# Substitutions in a minibinder for a DUF4440 protein

The target was a DUF4440 domain-containing protein from Gemmatimonadota.

Target sequence: MRALMMASIALTVVAGPLLGQSEALAEAGEVARDAWQRQATAVMMEQATRGIRVQLPGADPSAALSRKQGAALLTEYLSGAVEVETTVRTARVVAAGRGYVELRRRYRVAGTEEIRTETILLGYREEGDRWVLAELRITRN

Starting binder: MTEPDRFVDALSDEEGREAAEFIAKHSDFLKQSGFSADERRAMARLIDRFKDDPELQRFYLKRQ

Co-folded model of the target and the binder:
């Protein structure tokens, strides 16, 4: 009786945290995917730490930004685009409390028929029981 | 044994290969992410474990 209870508890504890991290990261990635599809920059920044770093294509990473500053920066960057489709390419925990999401973004340049594709890399840190967005990079394909 | 070592050691072969592929593919982004020395060493061990994987070699060639 005692041995069975201890074995069950130990097995559950070891397996649960790793699986829970991956599932929670996938959920955070889907929230991000939907926000990017809709250009909902305030929603994108609700996931973010105070001091998020943003790297636009071809630029150096930004200074640490407030959520409001990050939303304003992304709103300016996204102006002139009509979203076509954003998908999650990968959601991957690479170390304890270190998760990444790769989004593939397709958009049309407003006023044209030109379709462009970008990769959005989202870097999360686990804080408490949540994945918090700490950095992102946009790279043109 | 460190916590990053325990994480890497707990990965299945499939999980480890996928993590190694992600790390290799996005190495320049990840090196900006502020990993500790212990984390970097564990990630390097993971990469080394799969260094001969054909799917990952294309990312190593780009480093040259």
């Amino acid at each position: 009786m005692r041995a069975l209870m201890m074995a069950s508890i130990a097995l559950t504890v070891v397996a649960g945290p790793l699986l829970g991290q991956s599932e929670a990261l996938a959920e955070a990635g889907e929230v991000a995917r939907d926000a990017w599809q809709r250009q909902a920059t305030a929603v994108m920044m609700e996931q973010a730490t105070r001091g998020i770093r943003v790297q636009l294509p071809g630029a150096d990473p930004s200074a640490a930004l407030s959520r409001k500053q990050g939303a304003a920066l992304l709103t300016e960057y996204l102006s002139g685009a009509v979203e076509v489709e954003t998908t999650v390419r990968t959601a991957r925990v690479v170390a304890a409390g270190r998760g990444y999401v790769e989004l593939r973004r397709r958009y049309r340049v407003a006023g044209t028929e030109e379709i462009r594709t970008e990769t959005i890399l989202l870097g999360y840190r686990e804080e408490g029981d949540r994945w918090v967005l700490a950095e992102l990079r946009i790279t043109r394909n | 044994m460190t916590e990053p070592d325990r994480f890497v050691d707990a990965l299945s072969d499939e999980e480890g290969r996928e993590a190694a592929e992600f790390i290799a593919k996005h190495s320049d982004f990840l090196k900006q992410s502020g990993f500790s020395a212990d984390e970097r060493r564990a990630m390097a061990r993971l990469i080394d474990r799969f260094k001969d994987d054909p799917e990952l070699q294309r990312f190593y060639l780009k480093r040259q």

Every structure and binding change here was predicted by computer, not measured.

## F7->Y and F35->L

We began with two binder phenylalanines. F7, in helix 1, lay against target L18 and V93 through A96, while F35, in a loop, rested on target V94, R98 and Y100. Computed against the starting binder, the pair was negative for binding.

Y7 kept its contacts and added a hydrogen bond to the target's V93 backbone, but L35 reached only R98. The leucine probably covered too little of that patch.

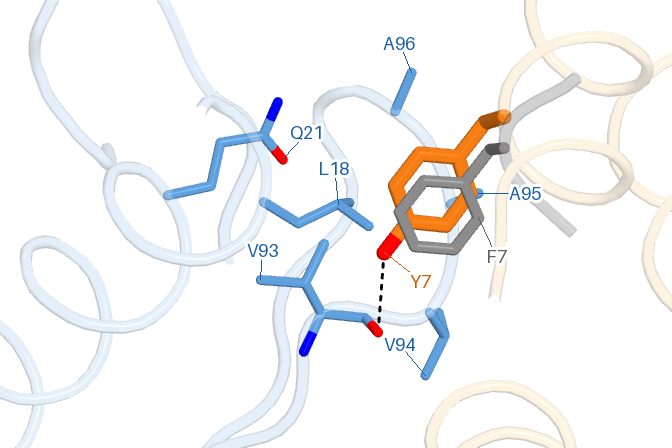
F7->Y beside target L18 and V93 through A96, with the old side chain gray, the new one orange and target residues blue. These views use one predicted model apiece and draw its polar contacts as dashes; the text follows the consensus of the predictions, so the two can differ.

## S33->T and F35->W

In the same loop, binder S33 hydrogen-bonded to target Y100 and E135, and through backbone to R98 and R125. It changed along with F35. Predicted affinity fell far below that of the current lead, still the starting binder.

T33 lost the backbone bonds, while W35 contacted target V94, A95 and R98 and hydrogen-bonded to Y100. The added bulk may have displaced the loop.

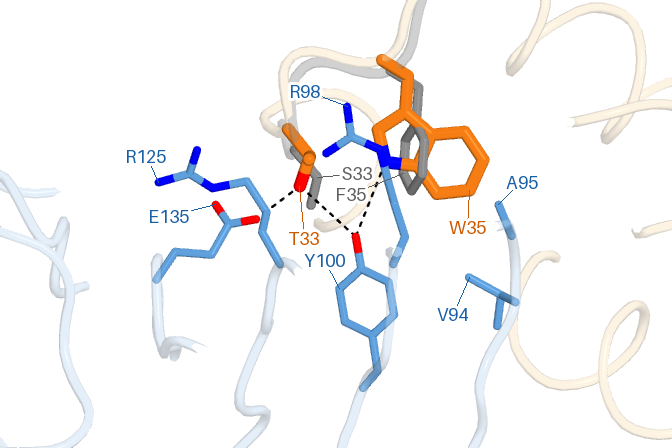
S33->T and F35->W near target V94, R98, Y100 and E135.

## F7->W and A19->G

Next, the F7 ring was enlarged, and binder A19, which touched target R92 from helix 2, lost its methyl group. Versus the current lead, this design was predicted to bind worse.

W7 stayed on target V93 through A96 but left L18, and G19 only grazed R92. Glycine also tends to destabilize helices, so either change could have been responsible.

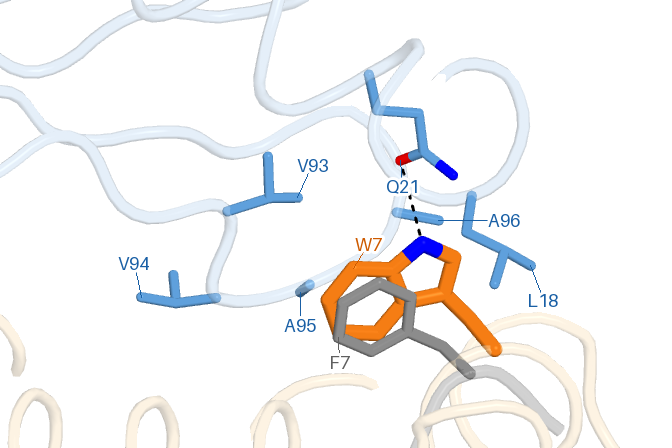
F7->W near target L18 and V93 through A96.

## F22->L and I23->P

In helix 2, binder F22 lay across target T90, R92 and Y100, and its neighbor I23 touched V94. With these substitutions, the modelled interaction was severely undermined.

The binder could not be placed reliably, so there were no new contacts to read. Proline plausibly disrupted the helix, which leaves the leucine's effect unknown.

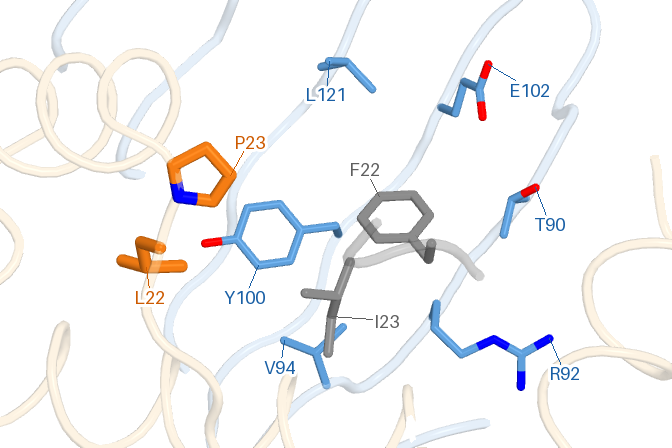
F22->L and I23->P laid onto the lead's pose, near target T90, R92, V94 and Y100.

## A19->L and F29->T

Binder A19 had touched only target R92, whereas F29, further along helix 2, spanned Y100, L121 and E135 through R137. With both replaced, the target was predicted to find the binder a tighter partner, and this became the current lead.

L19 reached target V94 as well as R92, and binder F22 also gained V94. T29 kept just L121 and R137. Better hydrophobic cover of V94 may have helped, though neither substitution was tested alone.

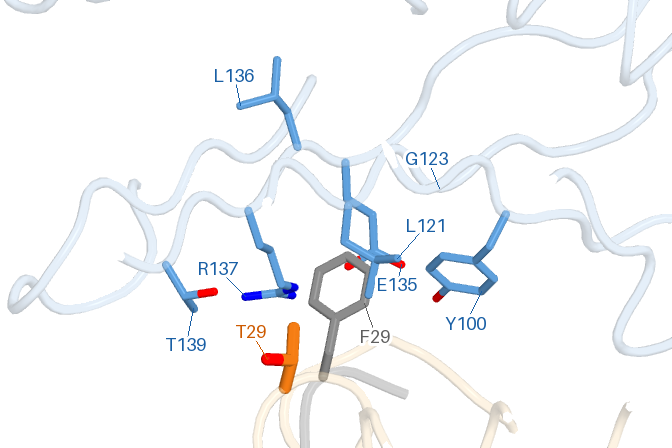
F29->T near target Y100, L121, E135 and R137.

## F7->Y and H26->R

Binder F7 now rested on target V93 through A95. H26, in helix 2, hydrogen-bonded to target E102 and lay against L121. Computed against the current lead, these substitutions were strongly negative for binding.

No dependable binding position emerged. Since Y7 had allowed one earlier, suspicion falls on the arginine, which may be too long for the site despite its attraction to target E102.

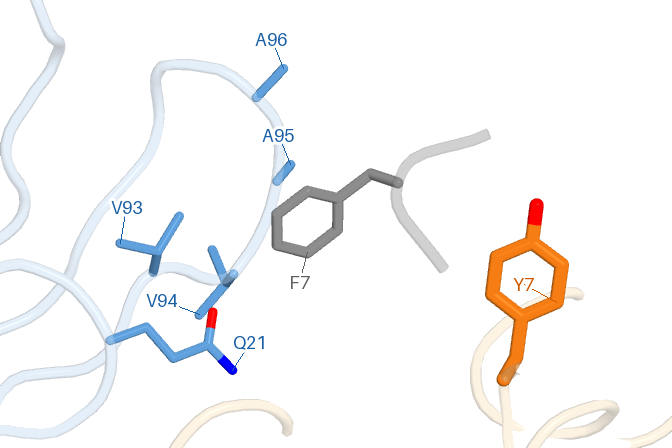
F7->Y laid onto the lead's pose, near target V93 through A96.

## K25->E and Q32->V

On helix 2, binder K25 formed a salt bridge with target E102 while sitting near the positive R89. Binder Q32 hydrogen-bonded to target Q55 and R137. Expected affinity diminished relative to the current lead.

E25 reversed the arrangement, pairing with R89 but facing a like charge in E102. V32 kept a backbone bond to R137 and leaned against it, but could not hydrogen-bond through its side chain. Either trade might explain the decline.

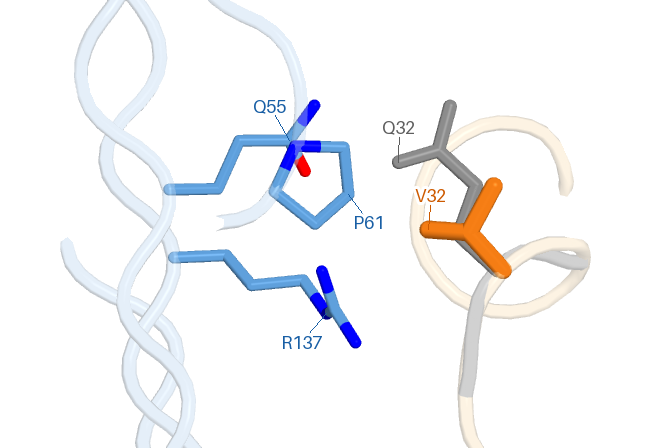
Q32->V near target Q55, P61 and R137.

## A24->V and Y60->M

Neither binder A24, in helix 2, nor Y60, in helix 4, had a lasting contact with the target. Versus the current lead, this design was predicted to bind better, and it took over.

The new residues stayed off the target too. Binder S33 regained its backbone bond to target R98, while Q32 lost its bond to Q55 and E39 its salt bridge to R98. These contacts do not readily explain the gain.

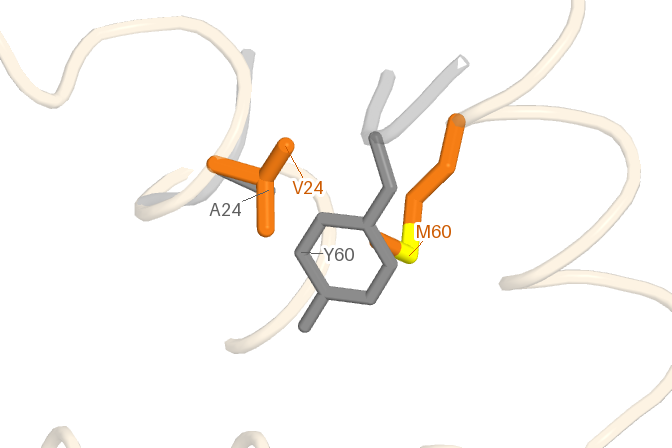
A24->V and Y60->M, with no target residue close enough to draw.

## A10->S and K31->A

Binder A10, in helix 1, and K31, in helix 2, also lacked steady target contacts. These substitutions left the modelled interaction essentially undisturbed, and the lead stayed.

S10 brushed target L18, binder F7 picked up that same leucine, and A31 remained clear of the target. Such peripheral changes apparently mattered little.

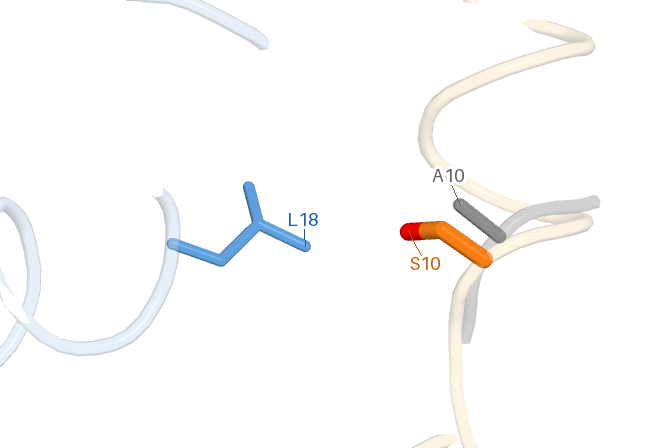
A10->S beside target L18.

## P4->A and A10->S

The serine returned with a substitution at binder P4, another helix 1 residue without a regular target partner. The target was predicted to find this an about equally good binder, so neither change was kept.

Neither new residue engaged the target, and binder F7 again reached target L18 without evident benefit.

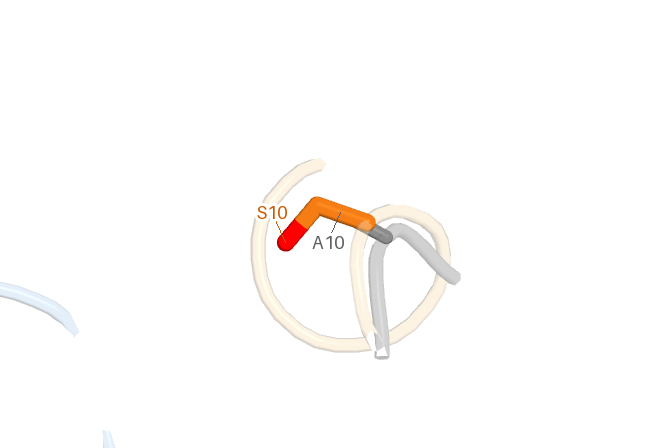
A10->S, with no target residue near enough to show.

## E14->R and F35->N

Binder E14, early in helix 2, touched target G16, and F35 still covered target V94, R98 and Y100. The computed effect on binding was sharply negative against the current lead.

R14 made no consistent contact. N35 hydrogen-bonded to R98 but abandoned V94 and Y100, and binder S33 lost its backbone bond to R98. A small polar amide was probably a poor substitute for the ring.

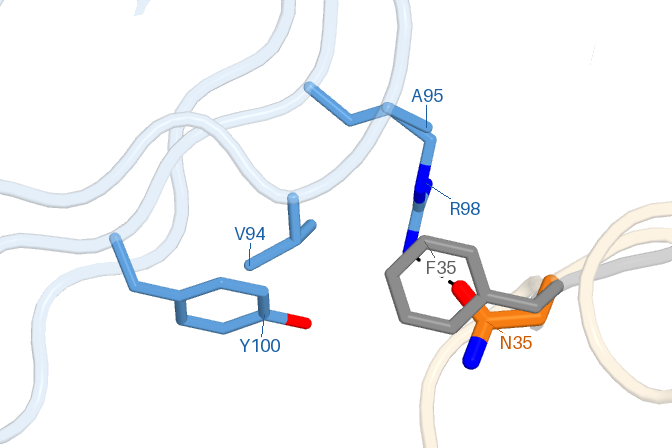
F35->N near target V94, A95, R98 and Y100.

## E18->G and F35->I

Binder E18, in helix 2, formed a salt bridge with target R92, and here it changed together with F35. Predicted affinity dropped well below the current lead's.

G18 could not make the salt bridge, and I35, like the earlier leucine, touched only target R98. Hydrophobicity alone seemed insufficient at binder position 35, although the glycine may share the blame.

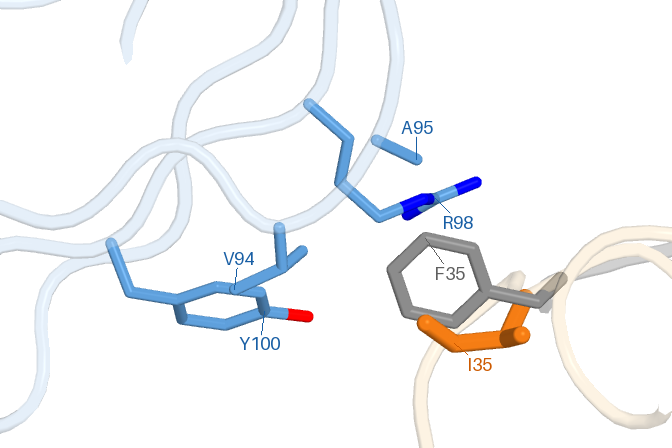
F35->I near target V94, A95, R98 and Y100.

## L30->W and S33->E

Binder L30, in helix 2, rested on target Y100, while S33 hydrogen-bonded to target R98, Y100 and E135. Versus the current lead, this design was expected to bind far worse.

W30 extended to target V94, but E33 lost the serine's bonds and made only glancing contact with E135. Replacing a small hydroxyl with an acid beside another acid was probably costly.

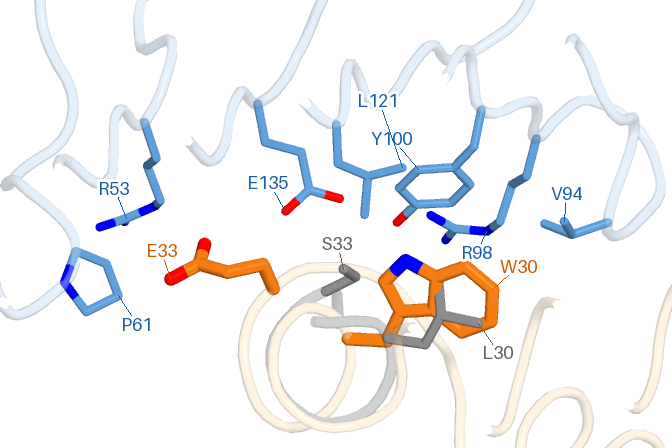
L30->W and S33->E near target V94, R98, Y100 and E135.

## K31->A and F59->E

Neither binder K31 nor F59, in helix 4, held any steady contact with the target. With these substitutions the predicted interaction was reinforced, and the design became the current lead.

Neither replacement engaged the target, so the contacts offer no explanation. The earlier design containing A31 had been flat, which hints at E59 without isolating it.

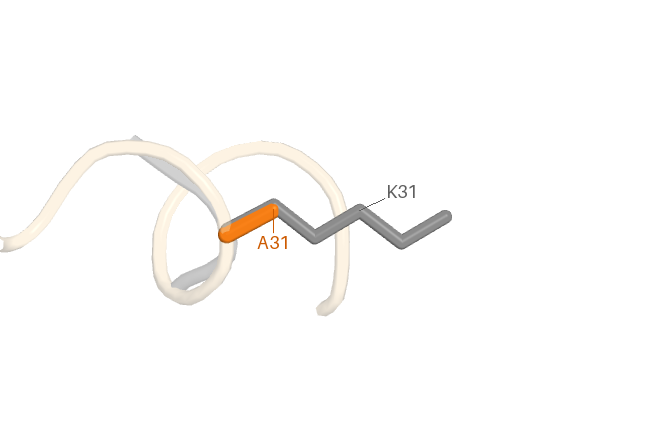
K31->A, with no target residue within drawing range.

## Q32->R and F35->M

By now binder Q32 only skimmed target Q55 and P61, while F35 still lay on V94, R98 and Y100. With both replaced, the target was predicted to find the binder a much looser partner.

R32 settled against P61, but M35 retained only R98, and binder S33 lost its bond to target E135. A flexible chain apparently could not stand in for the ring, though the arginine may also have hurt.

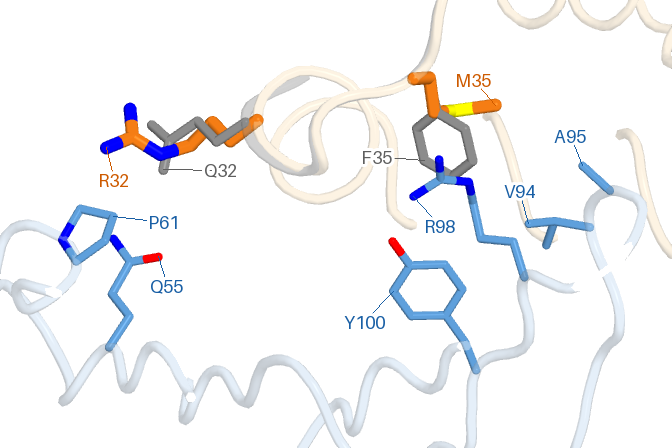
Q32->R and F35->M near target P61, V94, R98 and Y100.

## F7->W and E39->P

Binder F7 lay on target V93 through A95, and E39, in helix 3, touched A95. Computed against the current lead, the pair was heavily negative for binding.

The binder's placement became uncertain. W7 had been compatible with a defined complex before, so a proline distorting helix 3 is the likelier cause.

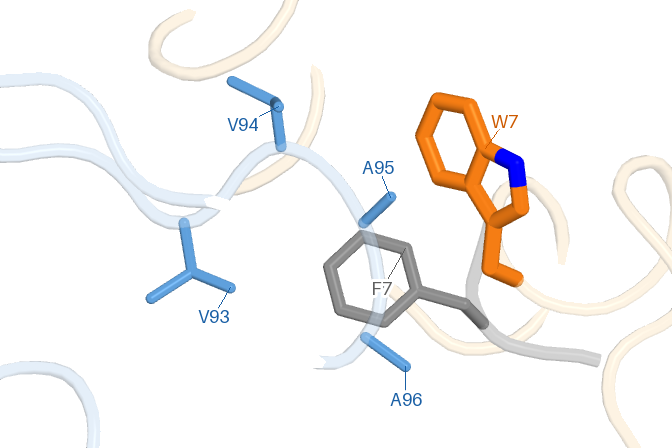
F7->W laid onto the lead's pose, near target V93 through A96.

## The final design

The best design carried A19->L, F29->T, A24->V, Y60->M, K31->A and F59->E. It was predicted to bind far better than the starting binder, with a confidently modelled interface.

Final binder: MTEPDRFVDALSDEEGRELAEFIVKHSDTLAQSGFSADERRAMARLIDRFKDDPELQREMLKRQ

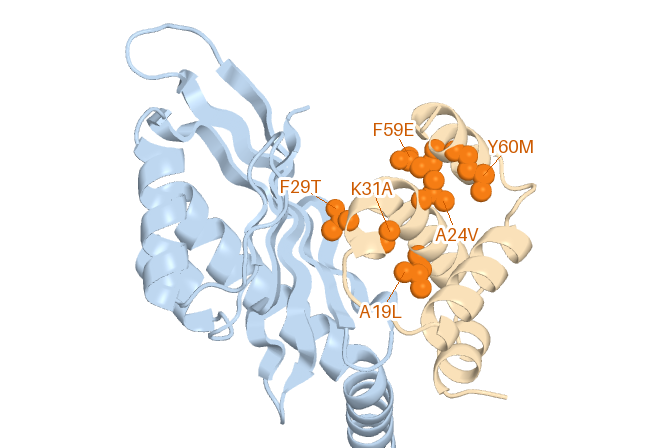
The final complex, with the target pale blue, the binder pale orange and substituted side chains as orange spheres.

## What the target wants

The predictions favored hydrophobic cover of the target's strands around V94 and Y100, supplied by binder F7, L19, F22, L30 and F35. Phenylalanine looked best at positions 7 and 35, where every design with a replacement fared worse, though each also carried another substitution.

Around that cover, they favored a binder acid at 18 for target R92, lysine at 25 and histidine at 26 for E102, and serine at 33 for R98, Y100 and E135. Binder position 29 did not need a ring, as threonine touched target L121 and hydrogen-bonded to R137. Off the interface, the pairs V24 with M60 and A31 with E59 were favored for reasons that remain unclear.

The predictions argued against proline or glycine at the helical contact positions tried, arginine at binder position 26, anything larger than serine at 33, and giving up the phenylalanine at 35.